Scientist: The target is YokE-like PH domain-containing protein: MNPILTAAKQLLHKEEKILSTLKCSLTGYTITHKVPYPGMLLATNQRLLFFSQYKNTFIAEFDYEKILSIETKRRIFDKKIIFYYEDEYITLGYITSSNVEAFIDLLQRNSKTSTGL

The starting antibody Fv, numbered sequentially along each chain, is: VH: EVQLVESGGGLVQPDGSLRLSCAVSGYLSSGYITINWIRQTPGKGLEWVASVTRSGMKVYNPSVKGRITISRDGSKNTFYLQMNSLRAEDTAVYYCAKLDEGGGTLYFGVWGQGTLVTVSS VL: DIQLTQSPSSLSASVGDRVTITCRASKSVIYDGKNYLNWYQQKPGRAPKLLIYAASTLQSGVPSRFSGSGSGTHFTLTISSLQPEDFATYYCQQTYAFPYTFGQGTKVEIK

Structure prediction before any mutation:
């Protein structure tokens, strides 16, 4: 079993399920102050979690209701997801998972954000 | 000027729970404040525990493995550290500190006085 | 984790002495040309107090006898003329990456 998934299962609440995962790097001014951290983003039925790749050097937790907008920037070899989390932007890069669009749809549903389309 | 005051420390039994508070005052013009909890023991020195931004993003040291929850009461500028399943190694002085930015880097510019947590049977 | 190792762990010195404390990081703490390395002073029973940030920038209100230098993995705190109020423990600390980490401390004692 993936070591990150093993660690995550130890932290899940009763009735909490992992709905989708995304291998990516998390960047944000308040996390590494301009240094991307590789890891795994886990969308559960209750919250959004990020586990860093190397022995879980940190764990970040996001409340769905605080995600105010979700943007994507796409190039052939570089997809980025940017979400506005209350008063700061959180950037996900180096996405290696193939389920990016499904993951974004899940985030939009759980955060109740919309593209206005 | 920003001031931080911790409270809620005390004596607690193993496997007990305790909630620490960090009251923030003097915060008039900044829309953003990032509070960190740092603990200190004679054996392990200073150890970073957790961070919470004004927005509520929470970051934890894995060493506390889901036993610690950091949060904020937005209406009162108070930050909390909920500590569960306490162990002897959690005995420490707990500080809250404000993460500041200057010169393009980050540092803990303001600290509270600390609150002592003692875990004993 | 980025480990910070201070040297020496303790020292005894006289008022007026020049004191040098070193901090070695297990990994470089430079990003975009800036060193994410800070120095704090702690007196018994008190919280740490910031002295220096960005390796060499003196915090407002800190006496000019304190200075910092170094880059990457090797850093130095210098007290050019030790005063009685400088009797304390000194810590280096990095904010380059989570988890934020501190050196083990250097205790400066009066001889």
């Amino acid at each position: 079993m993936n070591p990150i998934l093993t660690a995550a299962k130890q932290l899940l609440h009763k009735e909490e399920k992992i709905l989708s995962t995304l291998k990516c790097s998390l960047t944000g001014y308040t996390i590494t102050h301009k240094v991307p951290y590789p890891g795994m983003l886990l969308a559960t039925n209750q919250r959004l979690l990020f586990f860093s790749q190397y022995k879980n050097t940190f764990i970040a937790e996001f409340d769905y209701e605080k995600i105010l907008s979700i943007e994507t920037k796409r190039r052939i070899f570089d997809k980025k997801i940017i979400f506005y989390y209350e008063d700061e932007y959180i950037t996900l890069g180096y996405i290696t998972s193939s389920n990016v669009e499904a993951f974004i749809d899940l985030l939009q549903r759980n955060s109740k954000t919309s593209t206005g389309l | 000027e920003v001031q931080l005051v911790e409270s809620g420390g005390g004596l607690v039994q193993p496997d007990g729970s305790l909630r620490l508070s960090c009251a923030v005052s003097g915060y008039l013009s900044s829309g953003y404040i990032t509070i960190n909890w740092i603990r200190q023991t004679p054996g392990k020195g200073l150890e970073w525990v957790a961070s919470v931004t004004r927005s509520g993003m929470k970051v934890y040291n894995p060493s506390v493995k889901g036993r610690i929850t950091i949060s904020r009461d937005g209406s009162k500028n108070t930050f909390y550290l909920q500590m569960n399943s306490l162990r002897a190694e959690d005995t420490a002085v707990y500080y809250c500190a404000k993460l500041d930015e200057g010169g393009g880097t980050l540092y803990f510019g303001v600290w509270g006085q600390g609150t002592l947590v003692t875990v004993s049977s | 984790d980025i480990q910070l190792t201070q040297s020496p762990s303790s020292l005894s010195a006289s008022v007026g002495d020049r004191v040098t404390i070193t901090c070695r990081a297990s990994k470089s703490v430079i990003y975009d040309g800036k060193n994410y390395l800070n120095w704090y002073q702690q007196k018994p029973g008190r919280a740490p107090k910031l002295l220096i940030y960005a390796a060499s920038t003196l915090q407002s209100g800190v006496p000019s006898r304190f200075s910092g230098s170094g880059s990457g993995t090797h850093f130095t705190l210098t007290i050019s003329s030790l005063q009685p109020e400088d009797f304390a423990t000194y810590y280096c600390q990095q904010t380059y990456a989570f988890p934020y980490t501190f050196g083990q401390g250097t205790k400066v004692e009066i001889k």

Colleague: Nothing here is measured; all structures and effects on binding are a model's predictions.

Scientist: What does VH E101K + VL P99N do?

Colleague: VH E101, in CDR-H3, has no stable contact with the target, while VL P99, in CDR-L3, rests on target T57. The pair is expected to help and becomes the current lead. K101 stays off the target, N99 only grazes T57, and VH P62 picks up target I59. These contacts explain little, and neither replacement can take the credit alone.

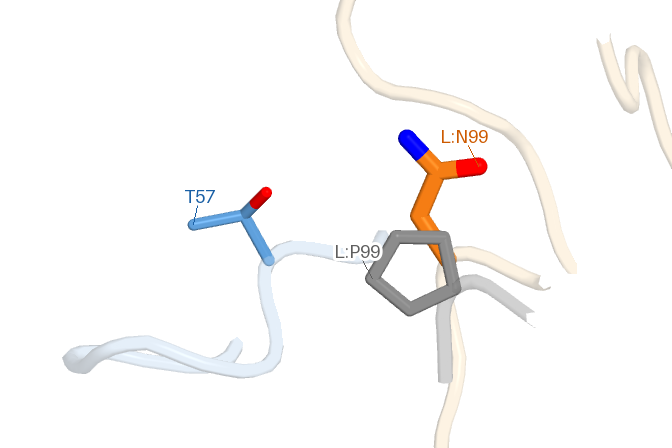
VL P99N beside target T57, with the old side chain gray, the new one orange and target residues blue. In every panel, a dashed line is a polar contact in that particular model; the description keeps to bonds found in a majority of the models.

Scientist: And VH T53M + VL Y31Q?

Colleague: VH T53, in CDR-H2, brushes target E88. VL Y31, in CDR-L1, lies against target K34 and V35 and hydrogen-bonds to the K34 backbone. No real change is expected, so the current lead stays. M53 reaches target I31, but Q31 keeps only faint contact and VH S55 loses its hydrogen bond to E88. The gain and losses may cancel.

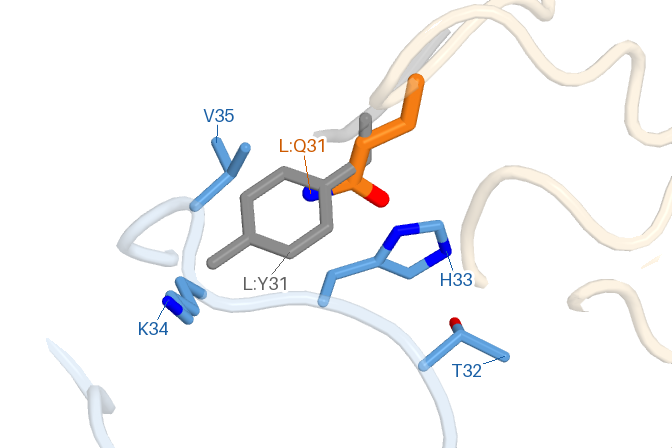
VL Y31Q near target H33, K34 and V35.

Scientist: What about VL A97G?

Colleague: This CDR-L3 alanine presses on target Y37. Removing its methyl is expected to help, and the mutant becomes the current lead. Glycine hardly touches the target, but its neighbours gain hydrogen bonds: the VL Y96 backbone to Y37, and VL N99 to the target's T57 backbone. The extra room or flexibility probably lets the loop settle better.

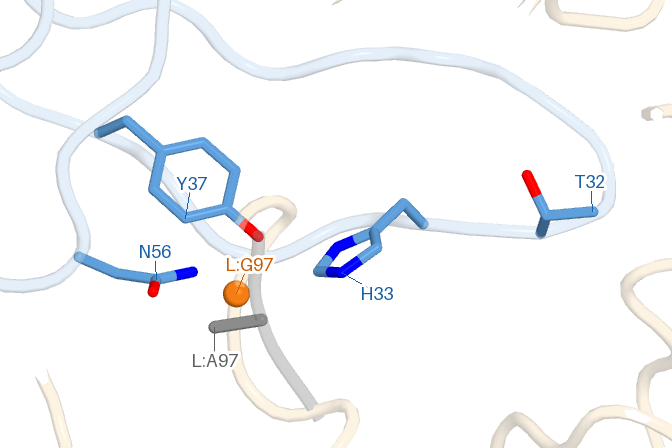
VL A97G with target H33, Y37 and N56.

Scientist: How does VH L99R fare?

Colleague: L99, in CDR-H3, sits against target T32. Arginine is expected to hurt badly. It only skims target I31, and VH K65 loses its contact with target I59 and its salt bridge to E61. A long, charged side chain may fit poorly in the leucine's place and shift the binder.

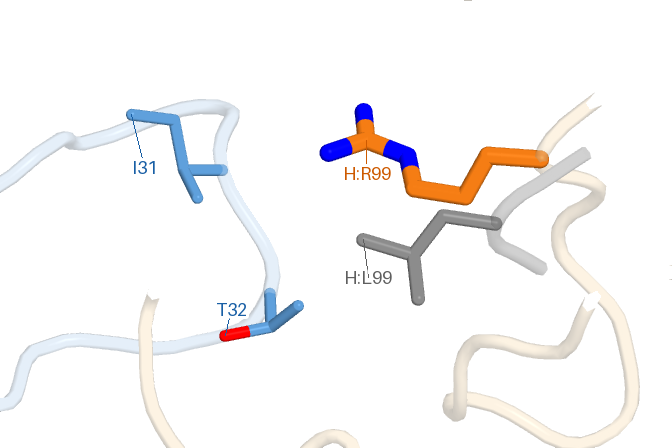
VH L99R beside target I31 and T32.

Scientist: Take VH S55Y + VL G97L.

Colleague: VH S55, in CDR-H2, touches and hydrogen-bonds to target E88; VL G97 lies loosely near target H33, Y37 and N56. Together the replacements are expected to hurt severely. Y55 meets target T30, D87 and E88, and L97 meets Y37. However, the salt bridge from VH R54 to D87 disappears, as do both hydrogen bonds that came with glycine, though VL N99 makes a backbone bond to T57 instead. Bulk at either site could be responsible.

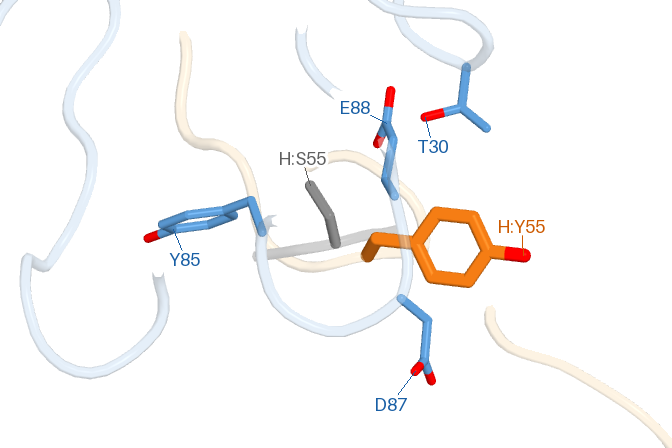
VH S55Y among target T30, D87 and E88.

Scientist: What of VH Y60L + VL G97Q?

Colleague: VH Y60, in CDR-H2, pairs backbone to backbone with I59 on a target strand, and VL G97 is barely in contact. This mutant is expected to hurt a great deal. L60 keeps the backbone bond and Q97 leans on target Y37, but VH K65 loses its salt bridge to target E61 and VH L106 leaves target T32. The pair alone cannot tell us which replacement matters more.

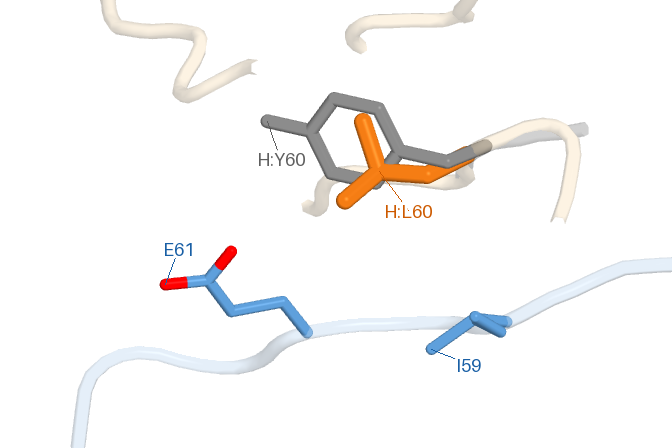
VH Y60L next to target I59 and E61.

Scientist: And VH S55I + Y60F?

Colleague: The serine bonds to target E88, and the tyrosine's backbone to target I59. The combination is expected to hurt heavily. No reliable binding arrangement emerges, so there are no new contacts to interpret. Both replacements remove a hydroxyl, but whether that matters is unresolved.

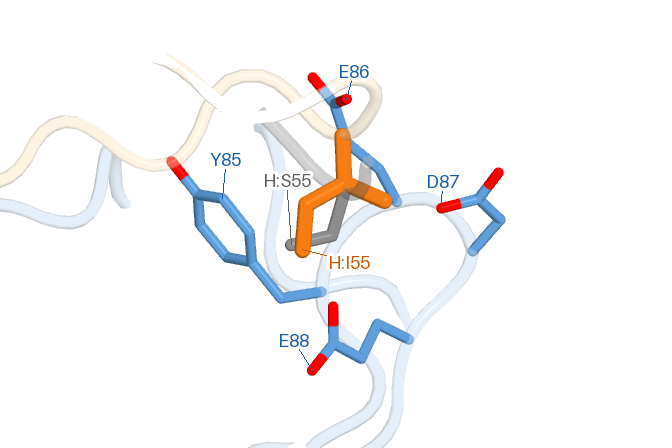
VH S55I with target Y85, D87 and E88.

Scientist: What does VL G97Q do alone?

Colleague: It replaces the glycine's light contact with target H33, Y37 and N56, and is expected to hurt. Glutamine rests on Y37, while VL Y96 loses its backbone bond there and VL Y31 lets go of target K34. Crowding seems likely. The penalty is smaller than with VH Y60L included, suggesting that the leucine adds a cost of its own.

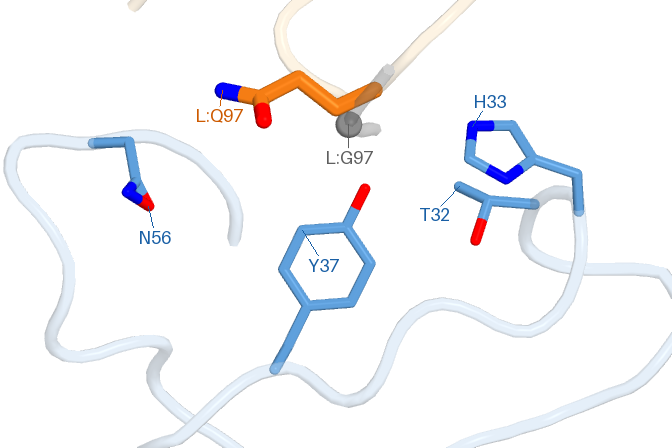
VL G97Q near target H33, Y37 and N56.

Scientist: And the shorter amide, VL G97N?

Colleague: Starting from the same lightly touching glycine, this is expected to hurt too. Asparagine contacts and hydrogen-bonds to target Y37, but VL Y96 and N99 lose their bonds to target Y37 and T57. Its own bond apparently fails to repay what it costs its neighbours.

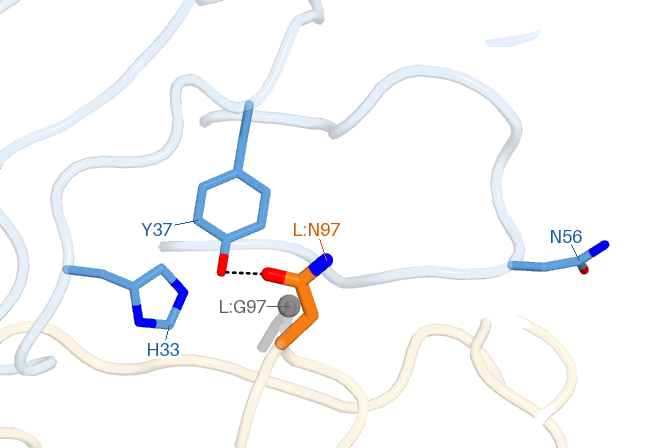
VL G97N beside target H33, Y37 and N56.

Scientist: What happens with VH Y32L?

Colleague: This CDR-H1 tyrosine just reaches target D87. Leucine is expected to make little difference and is not kept. It stays equally marginal; VH R54 loses its D87 salt bridge, while VL I2 and F98 gain contacts with target N56. The ring seems dispensable.

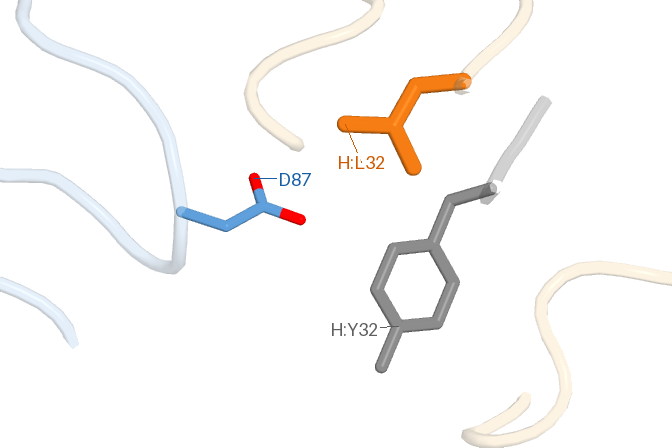
VH Y32L near target D87.

Scientist: How about VH R54T?

Colleague: R54, in CDR-H2, forms a salt bridge with target D87. The expected effect is about neutral, leaving the current lead in place. Threonine scarcely reaches target D87 or E88, and CDR-L3 trades bonds from VL Y96 and N99 for backbone bonds from F98. The salt bridge may be worth little, as is common for solvent-exposed ones.

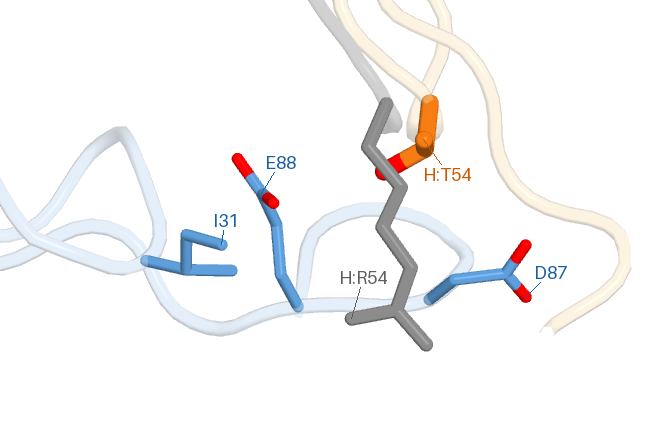
VH R54T with target D87 and E88.

Scientist: And VL Y31R?

Colleague: The tyrosine covers target K34, V35 and P36 and bonds to the K34 backbone. Arginine is expected neither to help nor to hurt, and is not adopted. It touches target H33 and V35 and hydrogen-bonds to H33. Taken with the glutamine mutant, this suggests the target loop accepts several kinds of partner.

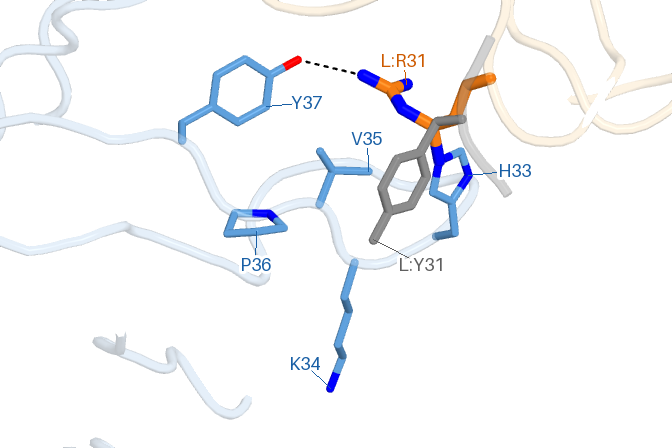
VL Y31R along target H33, K34, V35 and P36.

Scientist: What does VL F98M bring?

Colleague: F98, in CDR-L3, nestles against target Y37 and F58. Methionine is expected to help, making this the current lead. It keeps both contacts and adds target Y29, and the backbones of VL M98 and N99 bond to target N56. VH R54 switches from target D87 to E88, which loses its bond to VH S55. A flexible hydrophobic chain may fit among these aromatics better than a rigid ring.

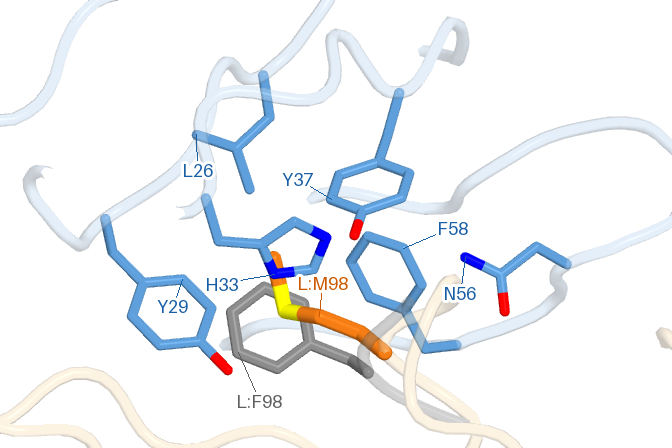
VL F98M among target Y29, Y37, N56 and F58.

Scientist: Consider VL Y96N + G97S.

Colleague: Y96, in CDR-L3, lies on target V35 and bonds through its backbone to Y37; G97 grazes target Y37 and N56. This pair is expected to hurt sharply. N96 bonds to target H33 instead, S97 makes little contact, and VH L106 leaves H33. Losing the ring on V35 and giving up glycine could each contribute.

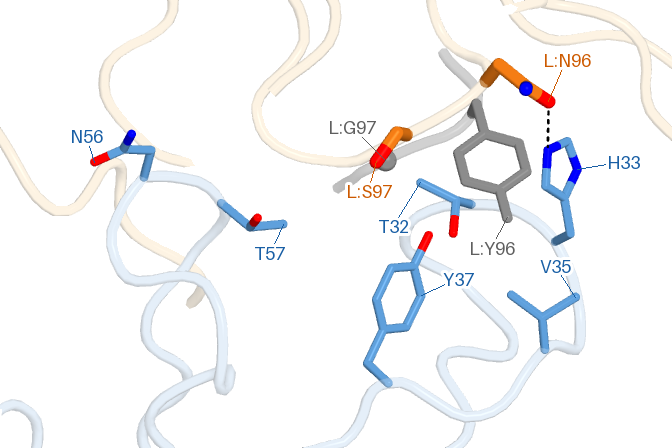
VL Y96N + G97S near target H33, V35, Y37 and N56.

Scientist: And VL G97A, with methionine now next door?

Colleague: Glycine is only faintly touching target Y37 and N56. Restoring alanine is expected to hurt. Its methyl meets Y37 again, VH R54 loses the salt bridge to target E88, and VH R72 comes near the like-charged target K66. Even a methyl seems enough to disturb the fit.

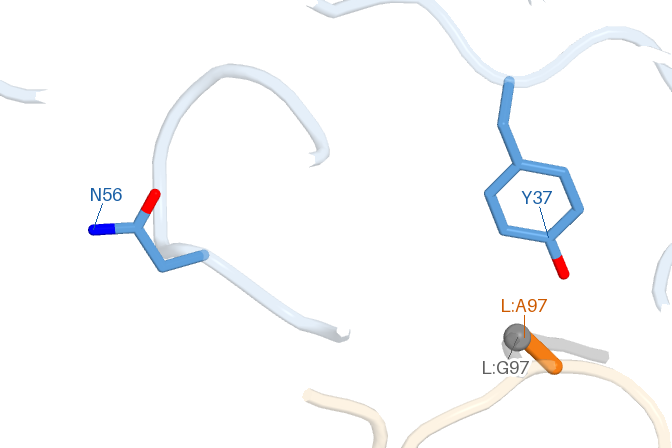
VL G97A beside target Y37 and N56.

Scientist: What about VL N99Q?

Colleague: N99 bonds through its backbone to target N56 and through its side chain to the T57 backbone. Lengthening it is expected to hurt. Glutamine keeps the T57 bond and rests on that residue, but the N56 bond goes, and VH R54 and S55 lose contacts with target E88. The extra methylene may push the loop out of register.

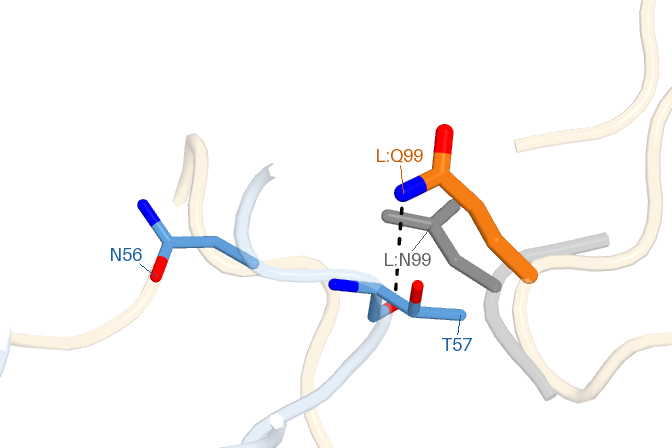
VL N99Q with target N56 and T57.

Scientist: And VH I33V + T34S?

Colleague: Neither CDR-H1 residue touches the target consistently. Trimming both is expected to help, and the mutant becomes the current lead. V33 just brushes target T30 and S34 stays clear, while VH R54 now bridges both target D87 and E88, and VL Y31 gains target H33. The benefit is probably indirect and cannot be assigned to either replacement.

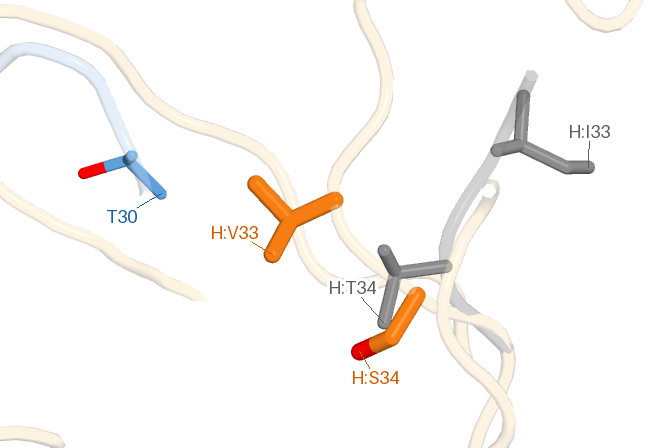
VH I33V + T34S near target T30, with the old binder laid onto the new pose.

Scientist: Which design comes out best overall?

Colleague: That one, carrying VH I33V + T34S + E101K and VL A97G + F98M + P99N. Its interface is confidently predicted, and the combined replacements are expected to help greatly relative to the start.

Its sequence is: VH: EVQLVESGGGLVQPDGSLRLSCAVSGYLSSGYVSINWIRQTPGKGLEWVASVTRSGMKVYNPSVKGRITISRDGSKNTFYLQMNSLRAEDTAVYYCAKLDKGGGTLYFGVWGQGTLVTVSS VL: DIQLTQSPSSLSASVGDRVTITCRASKSVIYDGKNYLNWYQQKPGRAPKLLIYAASTLQSGVPSRFSGSGSGTHFTLTISSLQPEDFATYYCQQTYGMNYTFGQGTKVEIK

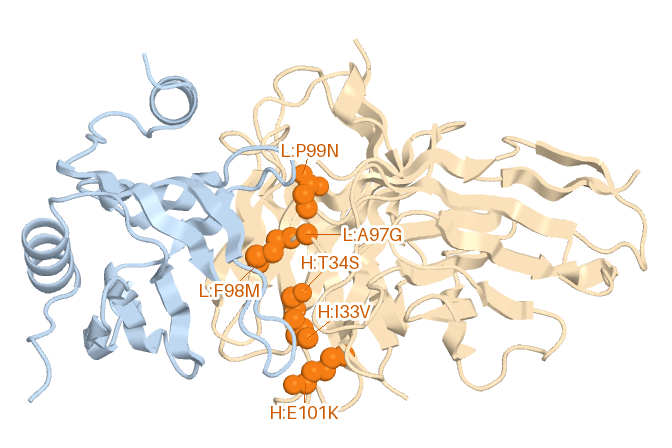
The whole final complex, with the target pale blue, the binder pale orange and side chains that differ from the start as orange spheres.

Scientist: So what does this target want from a binder?

Colleague: The predictions favor two main areas of contact. In CDR-H2, VH K58 and Y60 pair their backbones with target E61 and I59, while hydrophobic VH M57 and V59 cover target Y29, F62 and F58. In CDR-L3, they favor tyrosine at VL 96 against target V35, glycine at 97 beside Y37, flexible methionine at 98 against Y37 and F58, and the short amide of asparagine at 99, bonding to the N56–T57 loop.

VL 31, VH 32 and VH 54 look more forgiving, even though VH R54 pairs with the target's acidic D87 and E88. Avoid a side chain at VL 97, glutamine at VL 99 and arginine in place of VH L99. Keeping VH S55, VH Y60 and VL Y96 is prudent, although the evidence comes only from paired replacements. A new contact is no gain if it costs the surrounding loop its hydrogen bonds.